Client: The target is the PNT domain of bovine ETS-related transcription factor Elf-5: YPAFEHQTACDSYWTSVHPEYWTKRHVWEWLQFCCDQYKLDANCISFCHFNISGLQLCGMTQEEFMEAAGVCGEYLYFILQSIRSQG

The starting binder is this nanobody: DVQLVESGGGLVQPGGSLRLSCAASGFTSSIRGLGWFRQAPGKEREFIGGINIRGGSTYYAVSVKGRFTISRDNSKNTLYLQMNSLRPEDTAVYYCAALALSRGDILAPFAYWGQGTLVTVSS

Co-folded model of the target and the binder:
């Protein structure tokens, strides 16, 4: 619903970039967005595990997501695969 | 507006099976996936699995892998959760949710939630 439209016309959001090409900033923006929207305790995500590029993120297994993000990890893995499957 | 309505919850004995349905209406092209969540009393909401709309690939939480199966009927816009080998720890309210990744739904990837259906696993 349009209540969330940003006023900038040229934003480089993670939604406009394929996950393999996400910068570390895009990865963090994506993680923050998912945590805010999933209604999880924001402390479930380990900073050090996700200071990585999109290419590195796309190389992570489901088990690695679980180790890095606990209860959020399986959810985050599903979201990433849903984004990537659009190709 | 997307509307999601879960059904099929109830009381079942340990080891039993139950099939939940999620009827979706108002579906838009921005919906990329459908997911099942559950919440037991006093616990946080838990992702249990989901399905990608375009590819049809299914994903499962470790806690339910091998016991639960997600499928959908595209002709009826209905998502299913087949639950087998149920255990008392599966007792929870089960929610269907829709994943939207378009710029119009930036605030909530699972912006659309059903009301939930109660599953009780008890003898």
């Amino acid at each position: 619903y349009p209540a969330f439209e940003h006023q900038t016309a040229c934003d480089s959001y993670w939604t406009s970039v394929h996950p393999e090409y996400w910068t570390k900033r895009h990865v963090w923006e994506w993680l923050q967005f998912c945590c805010d929207q999933y209604k999880l305790d924001a402390n479930c995500i380990s900073f050090c595990h996700f200071n990585i590029s999109g290419l590195q993120l796309c190389g992570m297994t489901q088990e690695e997501f679980m180790e890095a993000a606990g209860v959020c990890g399986e959810y985050l893995y599903f979201i990433l695969q849903s984004i990537r499957s659009q190709g | 507006d997307v509307q999601l309505v879960e059904s099929g919850g109830g009381l079942v004995q340990p080891g039993g099976s139950l099939r939940l349905s999620c009827a979706a209406s108002g579906f838009t092209s921005s919906i990329r996936g459908l997911g099942w969540f559950r919440q037991a009393p006093g616990k946080e909401r838990e992702f249990i699995g989901g399905i990608n709309i375009r590819g049809g690939s299914t994903y499962y939480a470790v806690s339910v892998k091998g016991r639960f199966t997600i499928s959908r009927d595209n002709s009826k816009n209905t998502l299913y959760l087949q639950m087998n080998s149920l255990r008392p720890e599966d007792t929870a309210v089960y929610y269907c949710a829709a994943l939207a990744l378009s710029r119009g739904d930036i605030l909530a990837p699972f912006a659309y939630w059903g009301q939930g259906t109660l599953v009780t696993v008890s003898s």

Where do they meet?

Consultant: On a mostly helical face of the target. Binder framework residues F37 and F47, with Y59 in CDR2, cover a patch around target Y75, Y77 and F78, while CDR3 reaches target F33, I79 and I83. Numbering runs sequentially along each chain, without an antibody scheme. All structures and outcomes here come from computation rather than measurement. Each trial is compared with the parent, the best design so far.

Client: Is the A111Q variant predicted to be the better binder?

Consultant: No, it is predicted to be comparable. Neither alanine nor glutamine at this CDR3 position keeps a steady hold on the target. The pose shifts without benefit, so A111 stays.

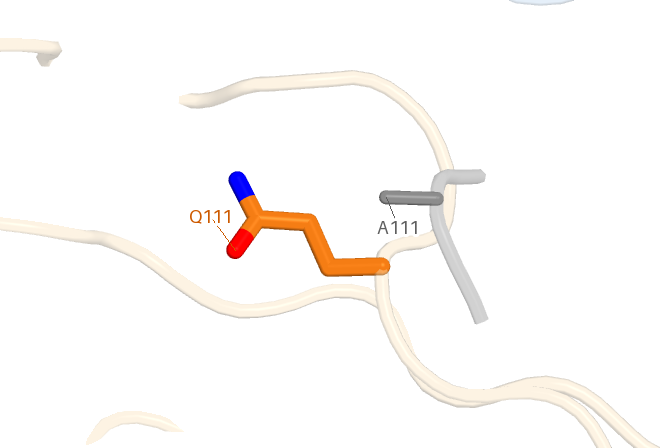
A111Q, with no target residue near enough to draw; close-ups show old side chains in gray, new ones in orange and target residues in blue. Only one of the repeated predictions is pictured each time, with dashes for its possible hydrogen bonds; the text goes by what most predictions agree on, which may be fewer bonds.

Client: Does I106P confer improved recognition of the target?

Consultant: Yes, predicted recognition improves, and the substitution is kept. Isoleucine has no stable contact and proline only grazes target T15, but its CDR3 neighbors settle in: D105 against target T15, and L107 against target T15 and V17. Proline restricts the backbone, so it may help by shaping the loop.

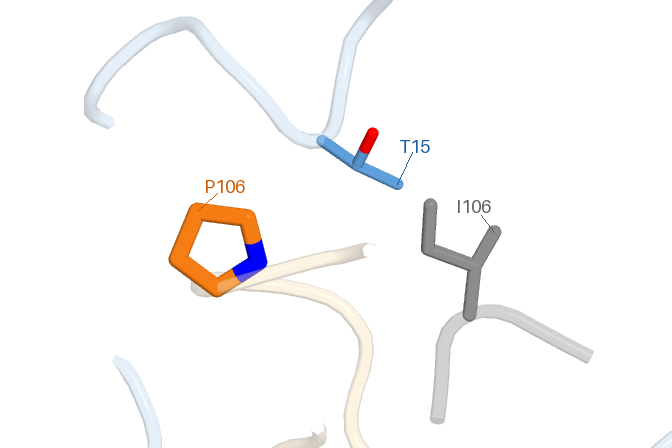
I106P beside target T15, with the old binder laid onto the new pose.

Client: How would N52L change the binder's engagement with the target?

Consultant: Modelled engagement is about unchanged, so N52 stays. This CDR2 position trades a hydrogen bond to target S82 for packing against target F78, Q81 and S82. The pose also shifts and CDR3 loses contacts with target T15, so gains and losses may cancel.

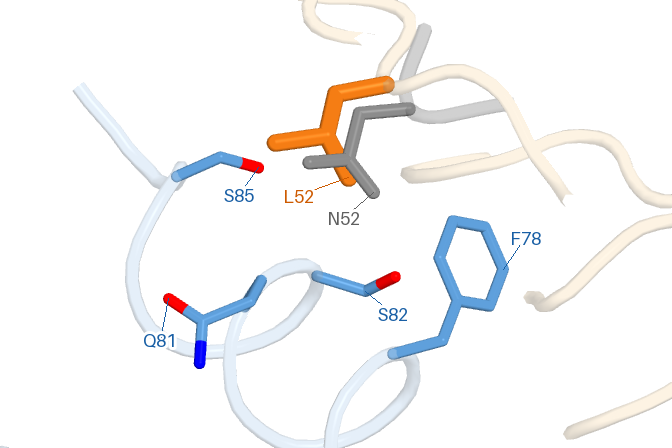
N52L with target F78, Q81, S82 and S85.

Client: Should R54S be considered a downgrade from the parent?

Consultant: No, it is predicted to be a lateral move, and is not kept. In CDR2, arginine rests against target S85, whereas serine hydrogen-bonds to it. Binder R32 gains hydrogen bonds too, but binder P109 leaves target W14 and F33, perhaps offsetting them.

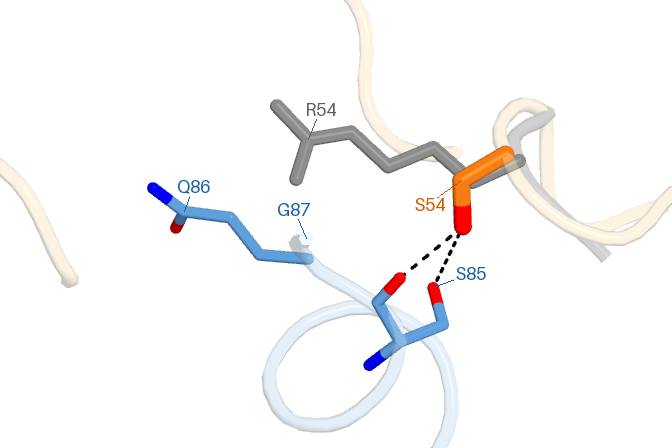
R54S with target S85, Q86 and G87.

Client: Can you help me understand how R32I, R54G and F110E together affect recognition?

Consultant: Predicted recognition suffers greatly, and the parent stands. In the parent, R32 in CDR1 skims target S82, I83 and S85, R54 meets target S85, and F110 in CDR3 lies against target F33. The variant has no reliable pose, so contacts cannot explain the loss or single out a substitution.

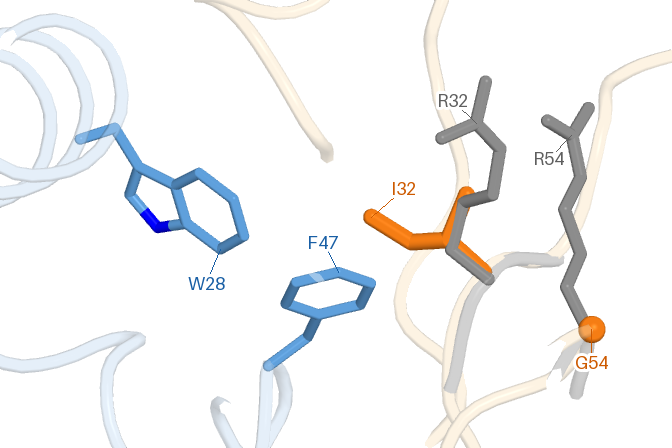
R32I and R54G with target W28 and F47, the old binder laid onto the new pose.

Client: Is the variant with R32S, L34M and F110D predicted to bind better?

Consultant: Yes, it is predicted better, and all three carry forward. In CDR1, the small S32 fits against target Q86, while M34, like leucine, only brushes target F78. Position 110 exchanges aromatic packing on target F33 for a hydrogen bond to target Q37, whose amide suits a carboxylate partner. This trial alone cannot divide the credit.

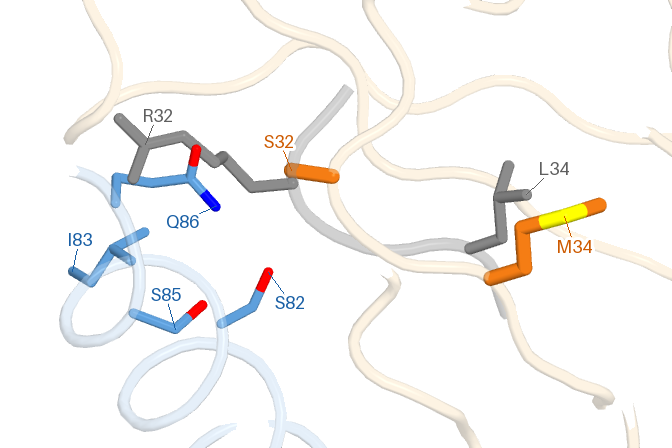
R32S and L34M with target S82, I83, S85 and Q86.

Client: Does P106L improve recognition?

Consultant: No, computed recognition worsens, so P106 stays. Both residues make only glancing contact with target I83 and Q86, and contacts gained elsewhere do not explain the decline. Proline now outperforms both isoleucine and leucine, which suggests that backbone shape matters here.

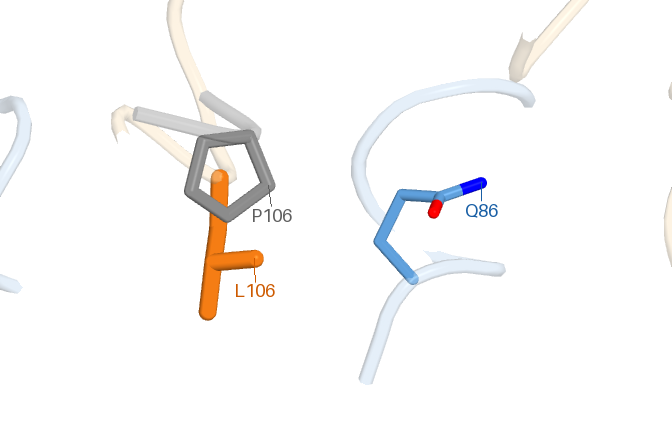
P106L beside target Q86.

Client: How would G50I, N52Q and A111V change engagement?

Consultant: They weaken predicted engagement sharply and are dropped. In the parent, G50 in CDR2 lightly touches target F78, N52 meets target S82, and A111 now sits against target Y38. Each substitution adds bulk, so crowding is plausible, but without a dependable pose the cause remains open.

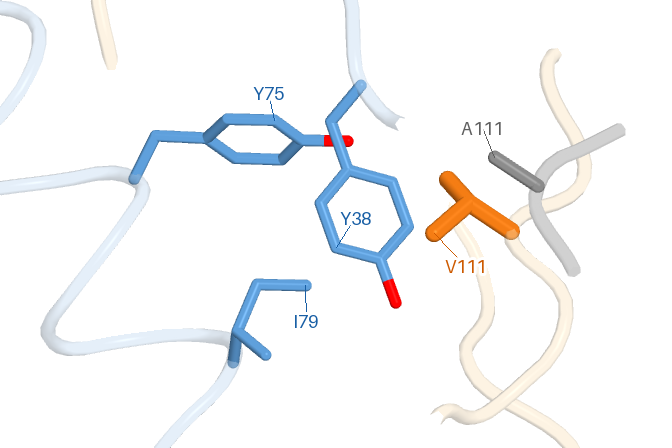
A111V with target Y38, Y75 and I79.

Client: Would I51W count as a downgrade or an upgrade?

Consultant: A large predicted downgrade, so I51 stays. Either side chain at this CDR2 position scarcely reaches target F78, and the contacts do not account for the loss. This position usually faces into a nanobody's core, where tryptophan may be too large.

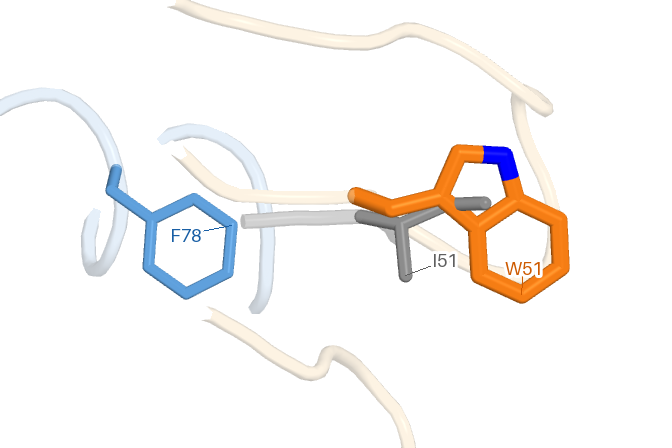
I51W beside target F78.

Client: I wonder what L101Y does to recognition.

Consultant: Modelled recognition suffers badly, and L101 is retained. Both residues lie against target Q86, but further along CDR3, P109 loses target I83 while L107 gains target V17. The larger ring may disturb the loop, though these small changes hardly explain so large a drop.

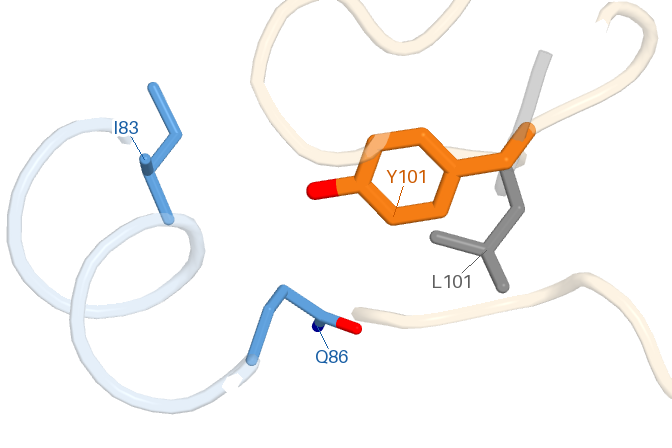
L101Y with target I83 and Q86.

Client: Is the M34L variant predicted to be the better binder?

Consultant: No, it is predicted comparable, so M34 stays. Both side chains are at the very edge of contact with target F78. Since this reversal costs little, the earlier gain probably comes from R32S, F110D or both.

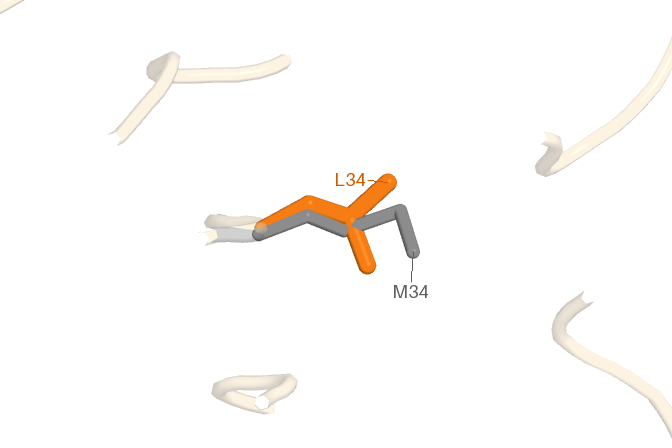
M34L, with no target residue near enough to draw.

Client: Does G55S confer better recognition?

Consultant: No, predicted recognition is unaffected, and glycine stays. Neither residue holds a target contact from this spot in CDR2. Nearby, binder N52 swaps packing on target S82 for a hydrogen bond to target S85, and binder S32 bonds to target Q86, with no evident net benefit.

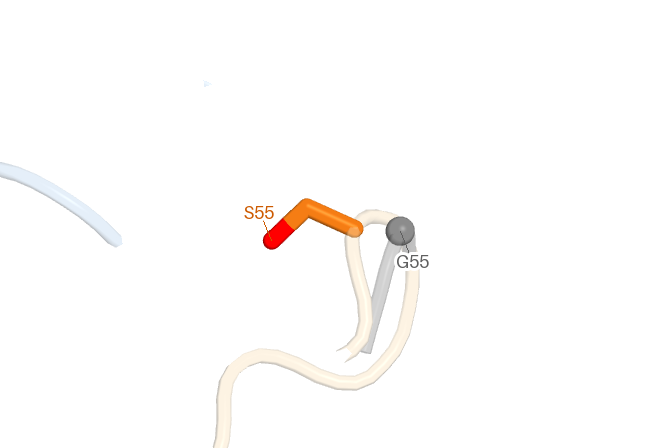
G55S, with no target residue within drawing range.

Client: How would D110T alter engagement?

Consultant: It weakens computed engagement, so D110 remains. Aspartate hydrogen-bonds to target Q37, which threonine hardly reaches, and binder contacts around target Y75 and F78 also rearrange. That suggests the bond helps to seat the binder.

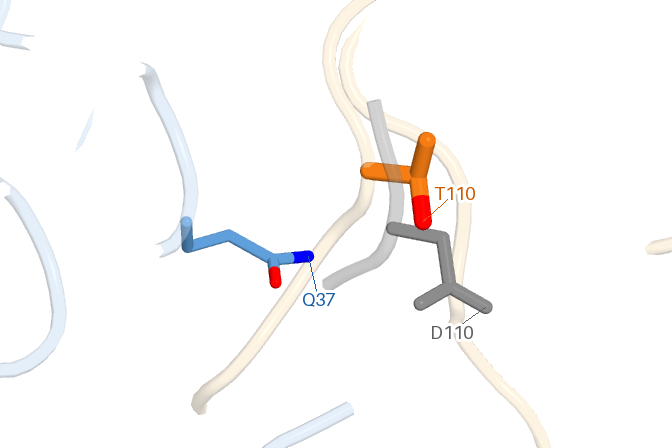
D110T beside target Q37.

Client: Should we regard D105L as a step down or a step up from the parent?

Consultant: A predicted step down, and it is not kept. Both residues rest on target T15, so the contacts offer little explanation. Leucine may be poorly suited to a partly exposed loop position where aspartate can face water.

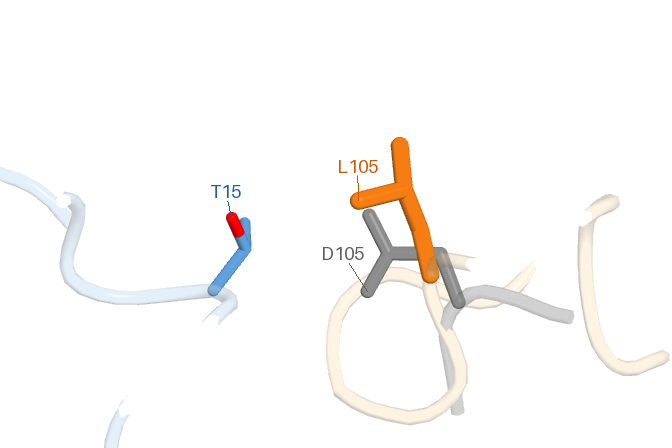
D105L beside target T15.

Client: What is the effect of N52T on recognition?

Consultant: Predicted recognition improves, and T52 joins the parent. Packing moves from target S82 to target Q81 and S85, one helical turn apart. Leucine also reaches target Q81 without improving the earlier parent, so threonine's compact, branched shape may be what suits this surface.

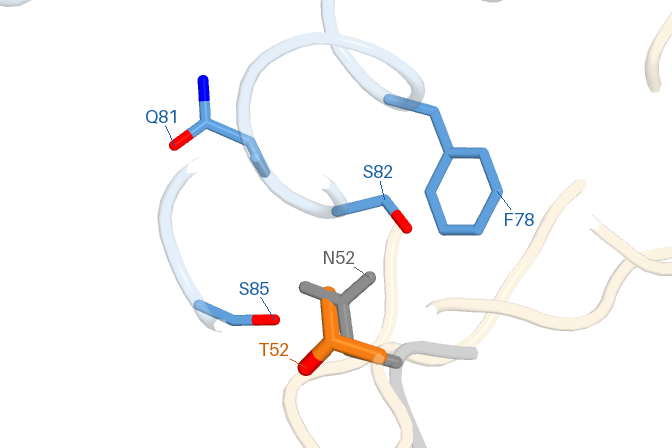
N52T with target F78, Q81, S82 and S85.

Client: Is the variant with S32I, A108P and A111D predicted to bind better?

Consultant: No, it is predicted far worse and is discarded. I32 still meets target S82 and Q86 but lacks serine's hydrogen bonds to the former. In CDR3, P108 adds target W14 and T15 to alanine's contact with target F33, and D111 keeps target Y38 while bonding to target Q37. Elsewhere, binder Y59 loses target F78. Lost hydrogen bonds or a second negative charge beside binder D110 could contribute, but no substitution is isolated.

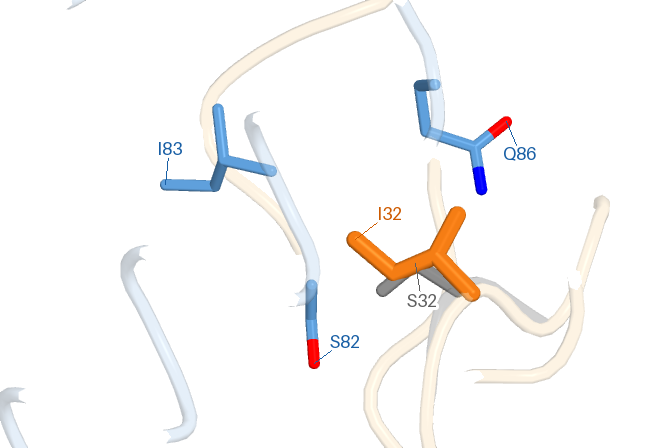
S32I with target S82, I83 and Q86.

Client: Does D105R improve recognition of the target?

Consultant: No, modelled recognition worsens, so D105 stays. Aspartate only grazes target T15 in this parent, while arginine lies against target T15 and F33. CDR3 gains other contacts near target T15, but L107 loses target P19, P109 loses target I83, and D110 loses its bond to target Q37. Arginine may draw the loop away from more useful contacts.

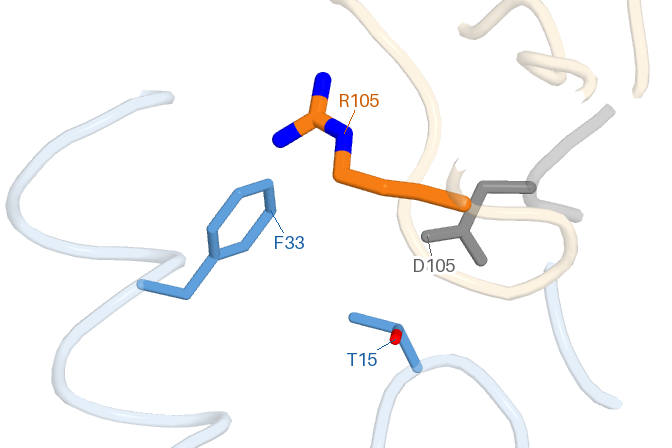
D105R with target T15 and F33.

Client: How would A111Q change engagement in the present parent?

Consultant: It probably weakens predicted engagement, and alanine stays. Glutamine preserves the packing against target Y38 and adds a hydrogen bond to target Y75, so the contacts show no obvious penalty. The same substitution is neutral in the starting design, where this position has no steady contact; it may now have less room.

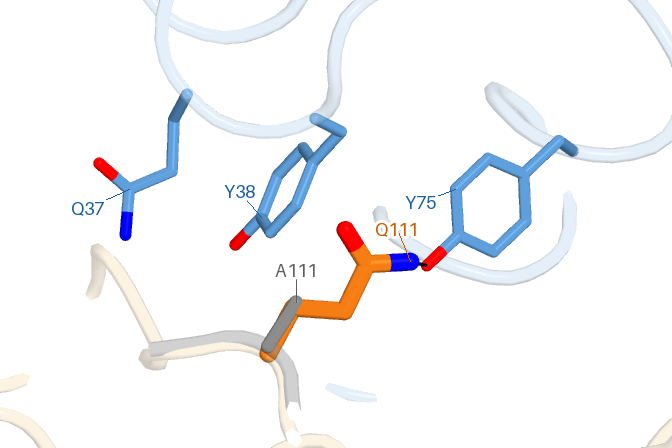
A111Q with target Q37, Y38 and Y75.

Client: Would S32K, I51W and Y59T together be a downgrade or an upgrade?

Consultant: A severe predicted downgrade, so the parent stands. They replace the serine bonded to target S82, the isoleucine near target F78, and the tyrosine covering target Y77, F78 and Q81. No trustworthy pose emerges. I51W is very damaging alone in an earlier parent and might suffice, but the others' shares are unknown.

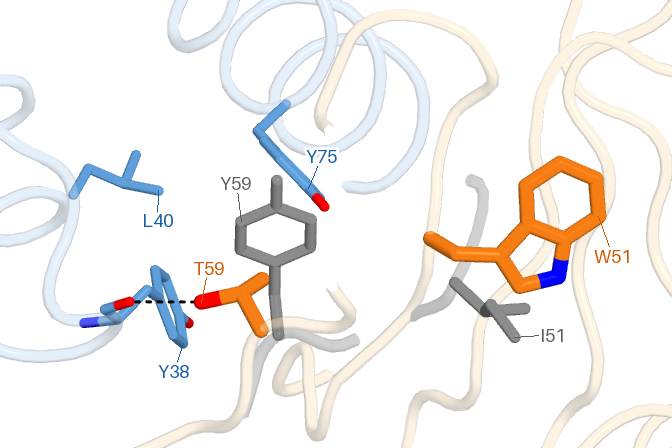
Y59T and I51W with target Y38, L40 and Y75, the old binder laid onto the new pose.

Client: Which design is best overall?

Consultant: The one carrying R32S, L34M, N52T, I106P and F110D. It is predicted to be far better than the start, with moderate confidence in its modelled interface. Its sequence is: DVQLVESGGGLVQPGGSLRLSCAASGFTSSISGMGWFRQAPGKEREFIGGITIRGGSTYYAVSVKGRFTISRDNSKNTLYLQMNSLRPEDTAVYYCAALALSRGDPLAPDAYWGQGTLVTVSS

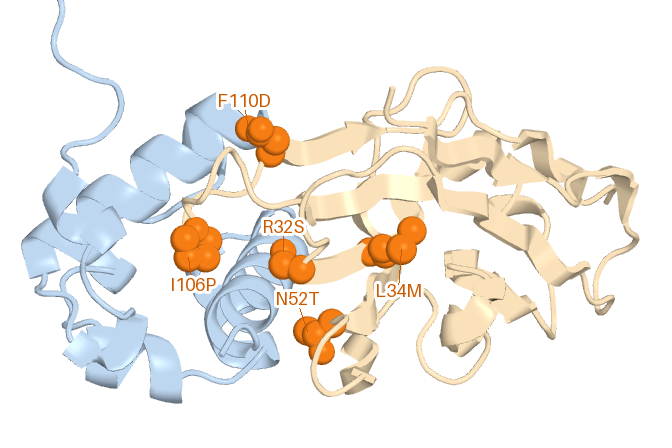
The final complex, with the target pale blue, the binder pale orange and side chains that differ from the start as orange spheres.

Client: What does this target want from a binder?

Consultant: The predictions favor an aromatic center with small polar residues around it. Binder F37, F47 and Y59 cover the target helix from E74 to Q81, while binder Y60 and V62 make backbone hydrogen bonds to target Q62 and E74. None is varied alone, so their importance is inferred from the structure. Further along that helix, the favored design has serine at binder position 32, bonding to target S82, and threonine at 52, against target Q81 and S85.

In CDR3, the predictions favor aspartate at 105, proline at 106 and an aspartate at 110 that bonds to target Q37. Nonpolar binder L99, L107, A108, P109 and A111 supply packing across target T15, P19, F33, Y38, I79 and I83.

They disfavor tryptophan at binder position 51, tyrosine at 101, leucine or arginine at 105, leucine at 106, threonine at 110, and probably glutamine at 111 once it meets target Y38. Added contacts alone are a poor guide, since several variants gain them and still fare worse.